Client: What is the target, and where does the binder sit?

Consultant: It is a peptidase M13 C-terminal domain-containing protein from Aphanomyces, possibly just one domain of it. The site is a mainly helical surface with adjoining loops. All structures and binding outcomes here are computed, not measured.

Client: The target sequence is MVDYTMAMRAQSIAEQYGNFTAQSEVTGKVIGKVDGRLTLGETIADNGGVKASFRAYQEYIKTHESKYTKEAGEKLFFVSMVQPYCAKLKDPTLQLTLTDSHPPNRFRVFGALQNNFDFARVFQCQSGTFMNPNSKCILWE

The starting 68-residue minibinder is VSKIFDKFSGQTVIMLFKDAYQYAYNNPDNYTDEEVREAFKKALKKNGQPDLSEEEYEDVIEIIRDLR

Predicted structure:
């Protein structure tokens, strides 16, 4: 049976990512927009994976000594999550990526973190800002 | 208690959960424990990682169960 609530949550993610506009790193000119539906399988996985792995990290630190405070360790989790996505793309590669089932790396990070309450808490993001929008796409309750 | 961070780096753990959700994303609220186990097992294989012990699988299953 198709879960209509899940279908509405997936549509929310598709709309969120579909509003990302890719711009040239050289000129600032708009190259195109992310295709939220084409990329939906990957963006759902990104959102679920970050949430589950952060919860696993939180459980891990309850029983393991760390050189880092809880606050520092949680920040380092998210820094480690985003580091592989820091590369800039040249315009031809960016244009090709917009037709792929994977969104450009920047928007994989932005979209997943915008929906993540733990990220907003850990980095003390003010409500309503770009990285902590008031409206969040929540796949799990 | 999760032991998966003893075995894998943080980036590997993130990728394992992402791939597990990709294998099982159709109805994340309704996955059985066995479906979670199988999805994570597929993620381990895709990423060239060793299989988990039963205790480690139970930790993964519990994490996903708590998010439902």
């Amino acid at each position: 049976m198709v879960d209509y609530t899940m279908a509405m949550r997936a549509q929310s993610i598709a709309e969120q990512y579909g509003n990302f506009t890719a711009q040239s790193e050289v000129t600032g000119k708009v190259i195109g927009k992310v295709d939220g539906r084409l990329t939906l399988g990957e963006t759902i996985a990104d959102n679920g994976g970050v949430k589950a792995s952060f919860r696993a990290y939180q459980e891990y630190i309850k029983t393991h000594e760390s050189k880092y405070t809880k606050e520092a360790g949680e920040k380092l989790f998210f820094v480690s999550m985003v580091q592989p996505y820091c590369a800039k793309l040249k315009d031809p590669t960016l244009q090709l990526t917009l037709t792929d089932s994977h969104p450009p790396n920047r928007f994989r990070v932005f979209g997943a973190l915008q929906n993540n309450f733990d990220f907003a808490r850990v980095f003390q993001c003010q409500s309503g800002t770009f990285m902590n929008p008031n409206s969040k796409c929540i796949l799990w309750e | 208690v999760s032991k998966i961070f003893d075995k894998f780096s943080g980036q590997t753990v993130i990728m394992l959960f992402k791939d597990a959700y990709q294998y099982a994303y159709n109805n994340p609220d309704n996955y059985t424990d066995e479906e979670v186990r199988e999805a994570f097992k597929k993620a381990l294989k895709k990423n060239g990682q060793p299989d988990l012990s039963e205790e480690e699988y139970e930790d993964v299953i519990e994490i996903i169960r708590d998010l439902r």

What comes of the binder swaps Y21R, P28N and I63M?

Consultant: Predicted binding is about the same, so the start remains the running best. The pose differs, however. Binder position 21 leaves target G48, A52 and W140 for Q83 and C86, position 63 moves to target Y68 and L76, and loop position 28 loses its contacts.

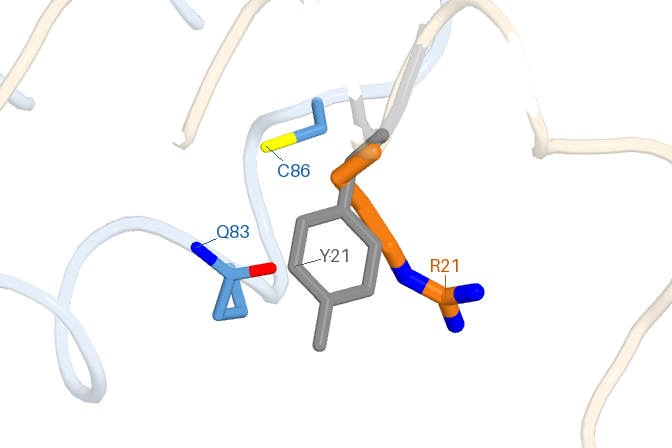
Y21R near target Q83 and C86, with the old binder overlaid on the new pose, the old side chain gray, the new orange and target residues blue. These views use one predicted model apiece and draw its polar contacts as dashes; the text counts only contacts that most of the models share.

Client: And Y21F, Q22K and D29Y?

Consultant: This variant is expected to be a stronger binder and becomes the running best. In the first helix, F21 keeps tyrosine's contacts and adds target G49, while K22 turns a hydrogen bond with target E42 into a salt bridge. Loop residue Y29 trades a salt bridge with target R9 for a hydrogen bond and packing, also reaching M6. No swap can be credited alone.

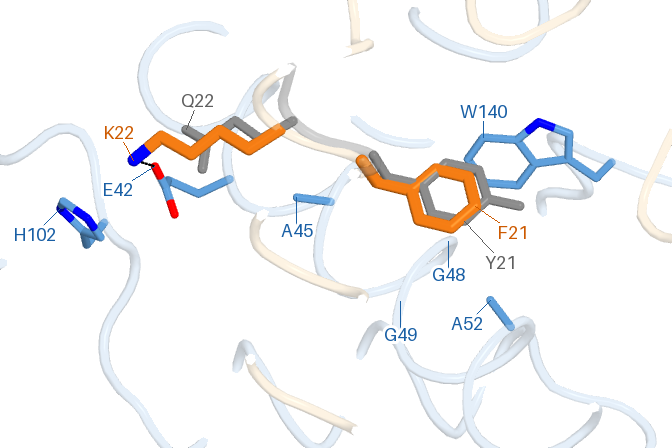
Y21F and Q22K with target E42, G48, G49, A52 and W140.

Client: What about V13I, in the first helix?

Consultant: It is expected to be a weaker binder. Valine only grazes target S53, and the isoleucine variant cannot be placed reliably, so contacts leave the loss unexplained.

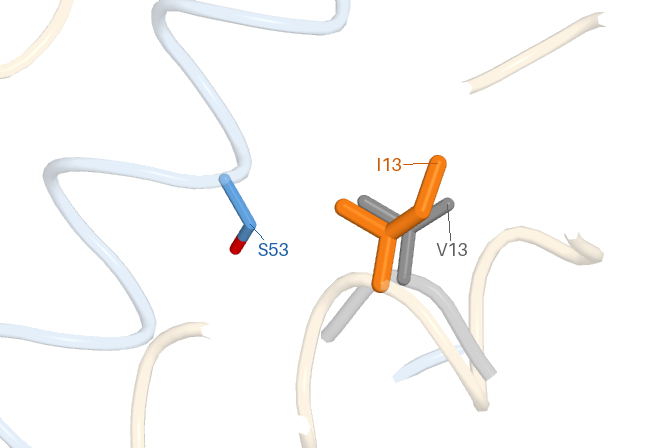
V13I beside target S53.

Client: Y29G?

Consultant: Predicted strength hardly changes, and Y29 stays. Glycine gives up target M6 and R9, while binder K18 and Y25 gain contacts. The tyrosine seems dispensable here.

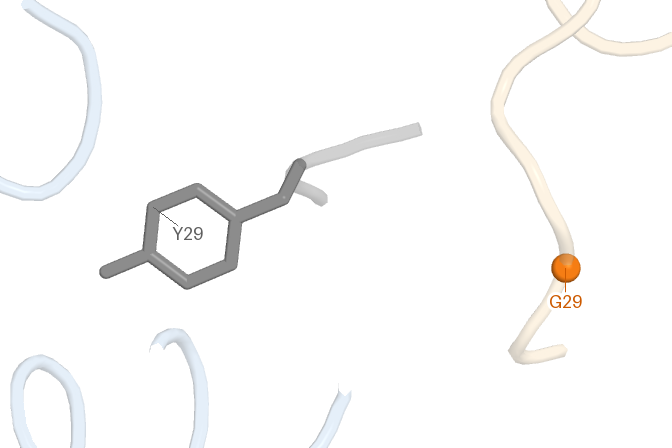
Y29G, with the old binder overlaid on the new pose and no target residue close enough to draw.

Client: How do S2Y, Q11R and Y31Q fare?

Consultant: The variant is expected to be a weaker binder, with an uncertain pose. Previously, S2 lies against target A56, E59 and Y60, Q11 hydrogen-bonds to target Q83 and the S80 backbone, and Y31 brushes target W140. Larger residues at 2 or 11 may fit poorly.

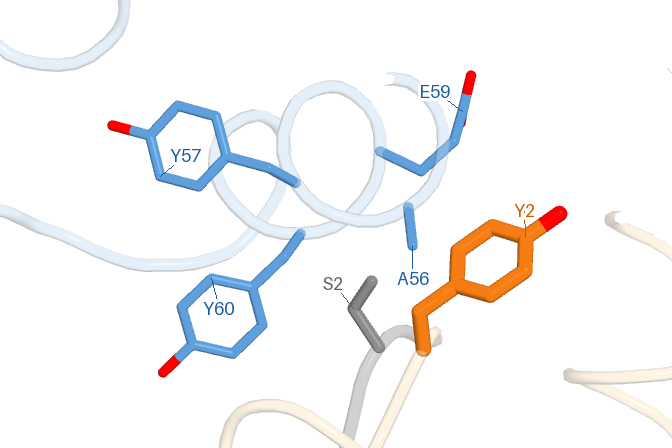
S2Y with target A56, Y57, E59 and Y60.

Client: F5W, I14N and F21S?

Consultant: These are expected to make a far weaker binder, with no dependable pose. F5 normally rests against target Y57 and Y60, I14 against F77 and M81, and F21 against G48 and W140. Making two of these small and polar probably sacrifices hydrophobic burial, though tryptophan may contribute.

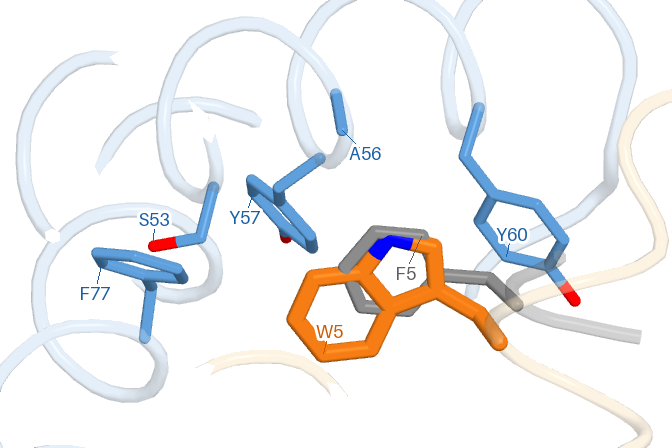
F5W with target A56, Y57, Y60 and F77.

Client: K18F alone?

Consultant: A weaker binder is expected, and its placement is unclear. This first-helix lysine forms a salt bridge with target D46 and a hydrogen bond with Y85. Phenylalanine can make neither, suggesting that the spot needs a polar group.

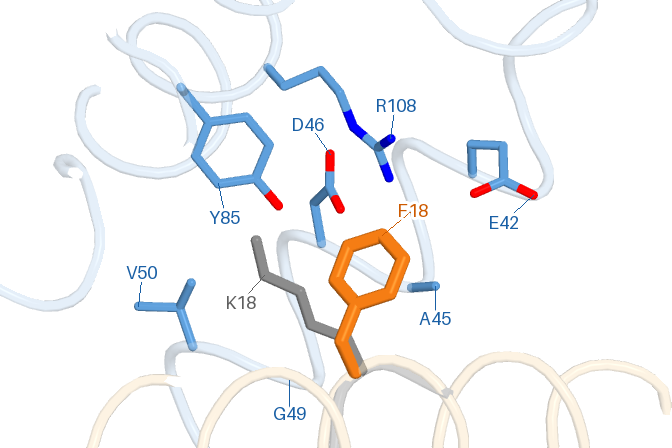
K18F overlaid on the earlier pose, near target E42, D46, Y85 and R108.

Client: And D66S, in the third helix?

Consultant: It is expected to be a stronger binder, making it the running best. The salt bridge with target R55 gives way to hydrogen bonds, one involving backbone. Binder K18 also gains target A45, and Y25 gains L40. A small neutral residue may let the binder settle better.

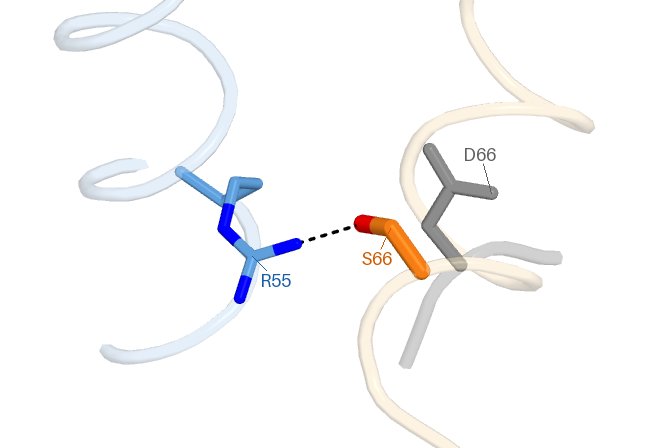
D66S beside target R55.

Client: What about reverting with K22Q and Y29D?

Consultant: That variant is expected to be a weaker binder. Q22 has only a hydrogen bond to target E42 in place of the salt bridge. D29 pairs with target R9 but loses M6 and L139 and approaches the like-charged D3. Either swap could be responsible.

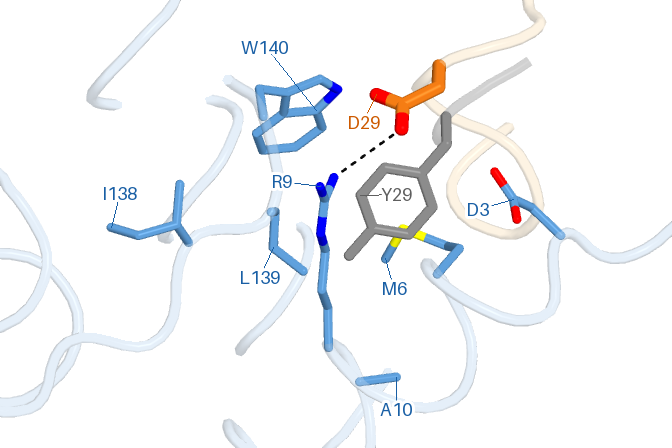
Y29D with target D3, M6, R9 and L139.

Client: K18F, Y29D and E35D?

Consultant: Expect a far weaker binder, without a trustworthy pose. The swaps remove K18's polar links to target D46 and Y85 and the ring lying against target M6 and L139. E35, in the second helix, has no lasting contact to lose.

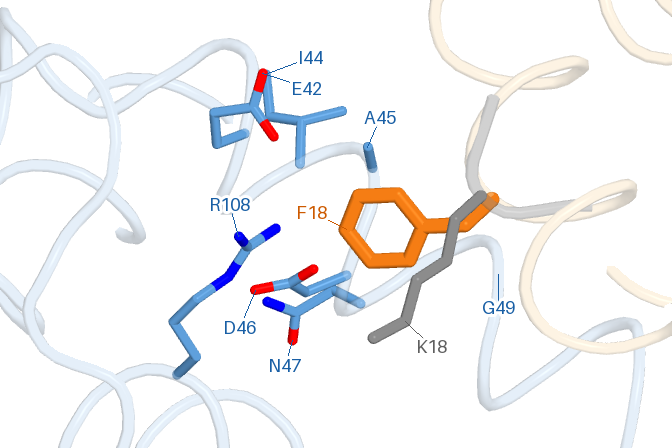
K18F overlaid on the earlier pose, near target E42, A45, D46 and R108.

Client: How about I14F?

Consultant: This is expected to be a stronger binder and takes over as the running best. The first-helix side chain keeps target M81 and exchanges S53 and F77 for G49, V50 and Y85. The ring plausibly fills this largely nonpolar patch better, outweighing binder K18's lost salt bridge.

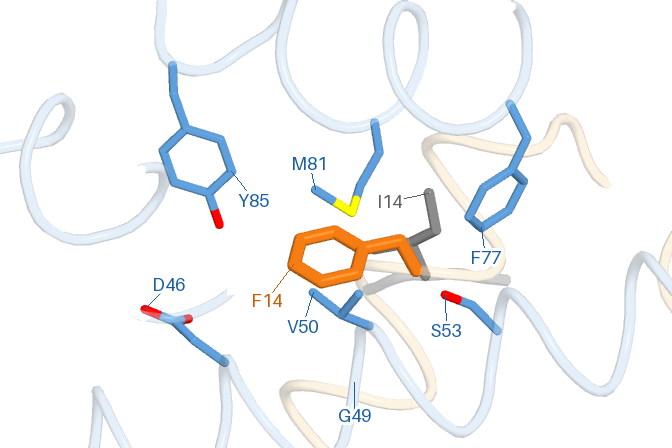
I14F with target G49, V50, F77, M81 and Y85.

Client: K18F, F21L and Y25R?

Consultant: Together they are expected to give a far weaker binder, whose pose is unresolved. They remove the lysine beside target D46, the ring against target G48 and W140, and the loop tyrosine against target G41 and I44. The blame cannot be divided.

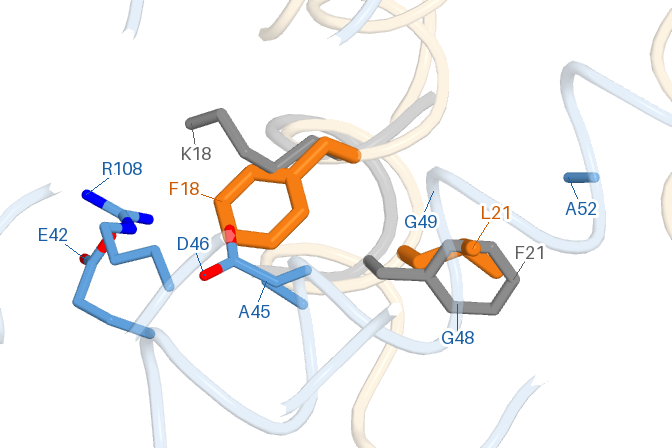
K18F and F21L overlaid on the earlier pose, near target D46, G48, A52 and R108.

Client: F21W with P28D?

Consultant: The pair is expected to yield a weaker binder. Tryptophan touches the same target residues as phenylalanine, A45, G48, A52 and W140, so its bulk adds no partner. D28 loses proline's contact with target M6 and may loosen the loop.

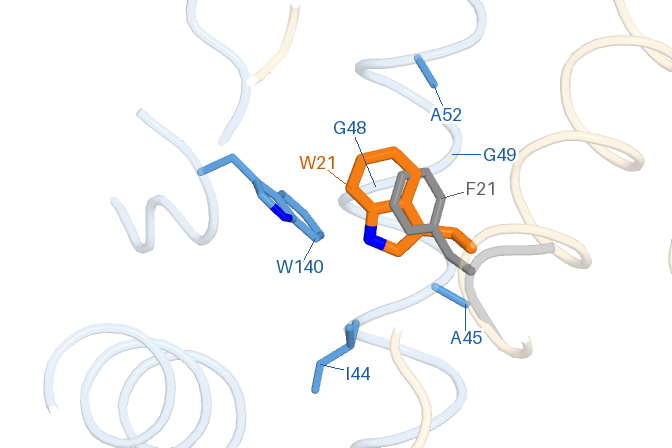
F21W with target A45, G48, A52 and W140.

Client: G10P and Y25G?

Consultant: This variant is expected to be a stronger binder and is the new running best. In the first helix, P10 meets target F77 and S80, where glycine had no stable contact. G25 surrenders target G41 and I44, and binder Q11 shifts from target S80 to M81. Proline's added packing and rigidity may explain the gain, but it is not tested alone.

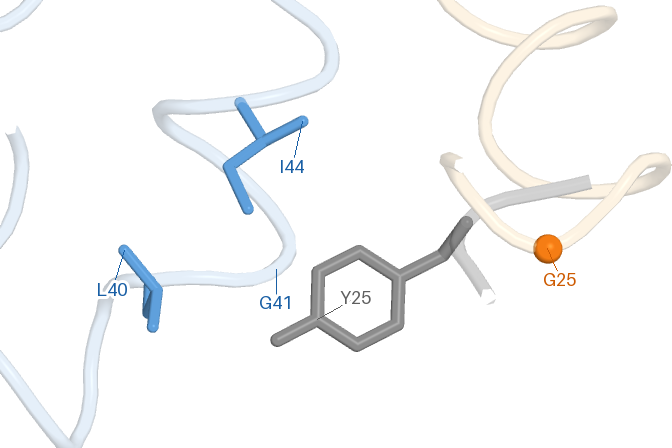
Y25G near target L40, G41 and I44.

Client: D51E, in a binder loop?

Consultant: It is expected to be an equally strong binder and is not kept. Neither side chain engages the target, although binder Y29 loses its hydrogen bond to the target L139 backbone.

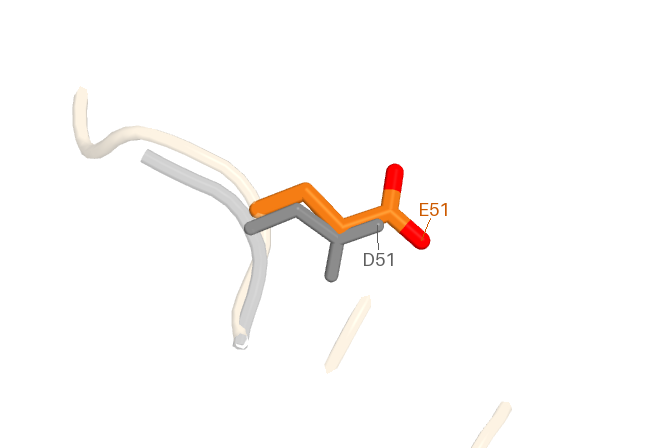
D51E, with no target residue close enough to draw.

Client: M15L, K18Y and L67T?

Consultant: A stronger binder is expected, and all three enter the running best. Lysine at 18 sits near the like-charged target R108. Tyrosine instead lies against R108, keeps A45 and D46, and hydrogen-bonds to E42 and H102. In the third helix, T67 retains leucine's contacts and adds a backbone hydrogen bond to target K51. Position 15 only skims target Y85 either way.

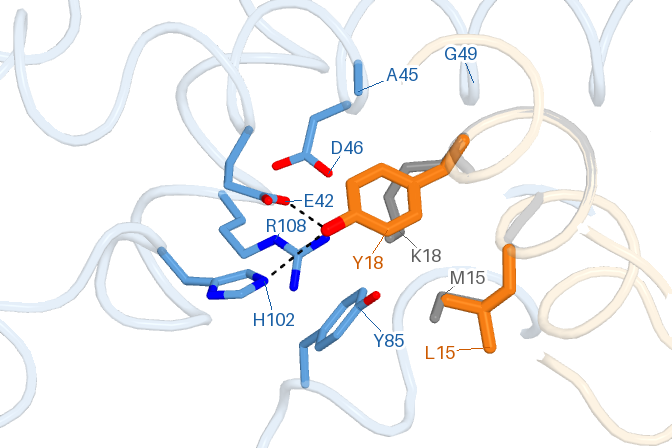
K18Y and M15L with target E42, D46, Y85, H102 and R108.

Client: F21Y and Y29D?

Consultant: The result is expected to be a far weaker binder. Y21 keeps phenylalanine's contacts, but its hydroxyl gains no hydrogen bond and may be costly to bury. D29 largely loses the ring's contact with target W140. Such modest contact changes do not fully explain the drop.

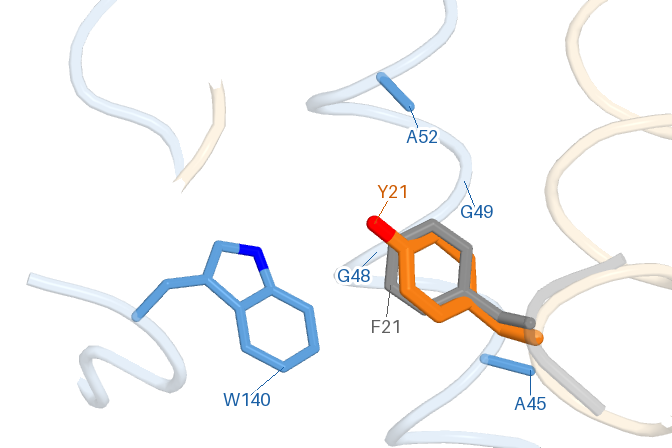
F21Y with target A45, G48, G49, A52 and W140.

Client: Y18F and T67L?

Consultant: This variant is expected to be a weaker binder. The packing partners at both positions remain, but the hydrogen bonds to target E42, H102 and K51 disappear. That fits the earlier phenylalanine results at 18, although T67L may share the cost.

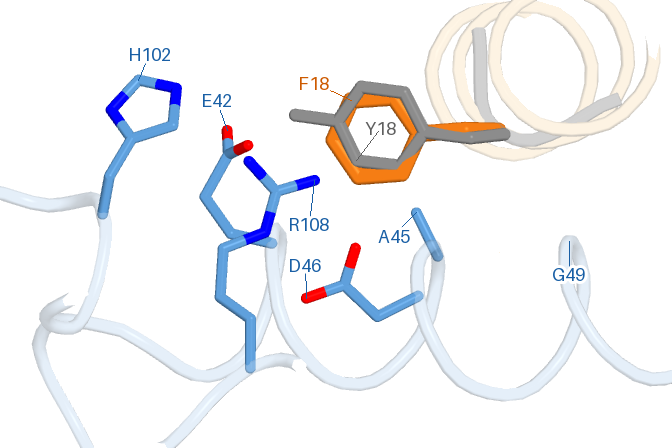
Y18F with target E42, D46, H102 and R108.

Client: Which design is best overall?

Consultant: The one carrying G10P, I14F, M15L, K18Y, Y21F, Q22K, Y25G, D29Y, D66S and L67T. It is expected to be a far stronger binder than the start, with a confidently modelled interface.

Its sequence is VSKIFDKFSPQTVFLLFYDAFKYAGNNPYNYTDEEVREAFKKALKKNGQPDLSEEEYEDVIEIIRSTR

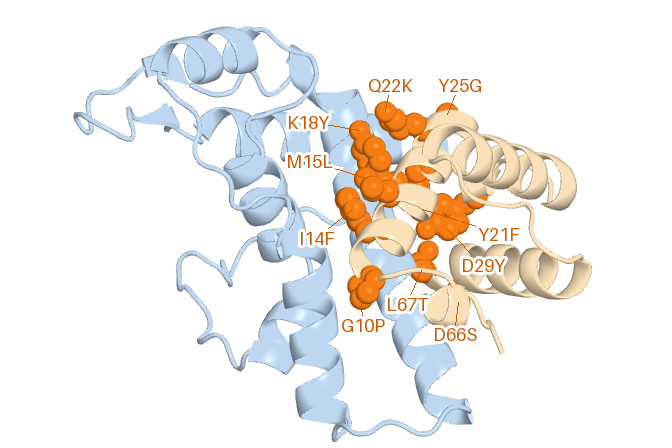
The final complex, with the target pale blue, the binder pale orange and side chains differing from the start as orange spheres.

Client: So what does this target want?

Consultant: The predictions favor a first helix presenting rings to the target's small helical residues and their nonpolar neighbors: binder F14 at target G49, V50 and M81, F17 at A52 and A56, and F21 at G48 and W140. Binder F5 and P10 cover target F77. The charged edge appears to suit tyrosine at binder 18, hydrogen-bonding to target E42 and H102, and lysine at 22. The third helix meets target K51 and R55 through I63 and the small, polar S66 and T67.

The predictions disfavor isoleucine at binder 13 and phenylalanine at 18. On evidence from combined swaps only, they also argue against aspartate at 29, asparagine at 14, and exchanging F21 for serine, leucine, tryptophan or tyrosine.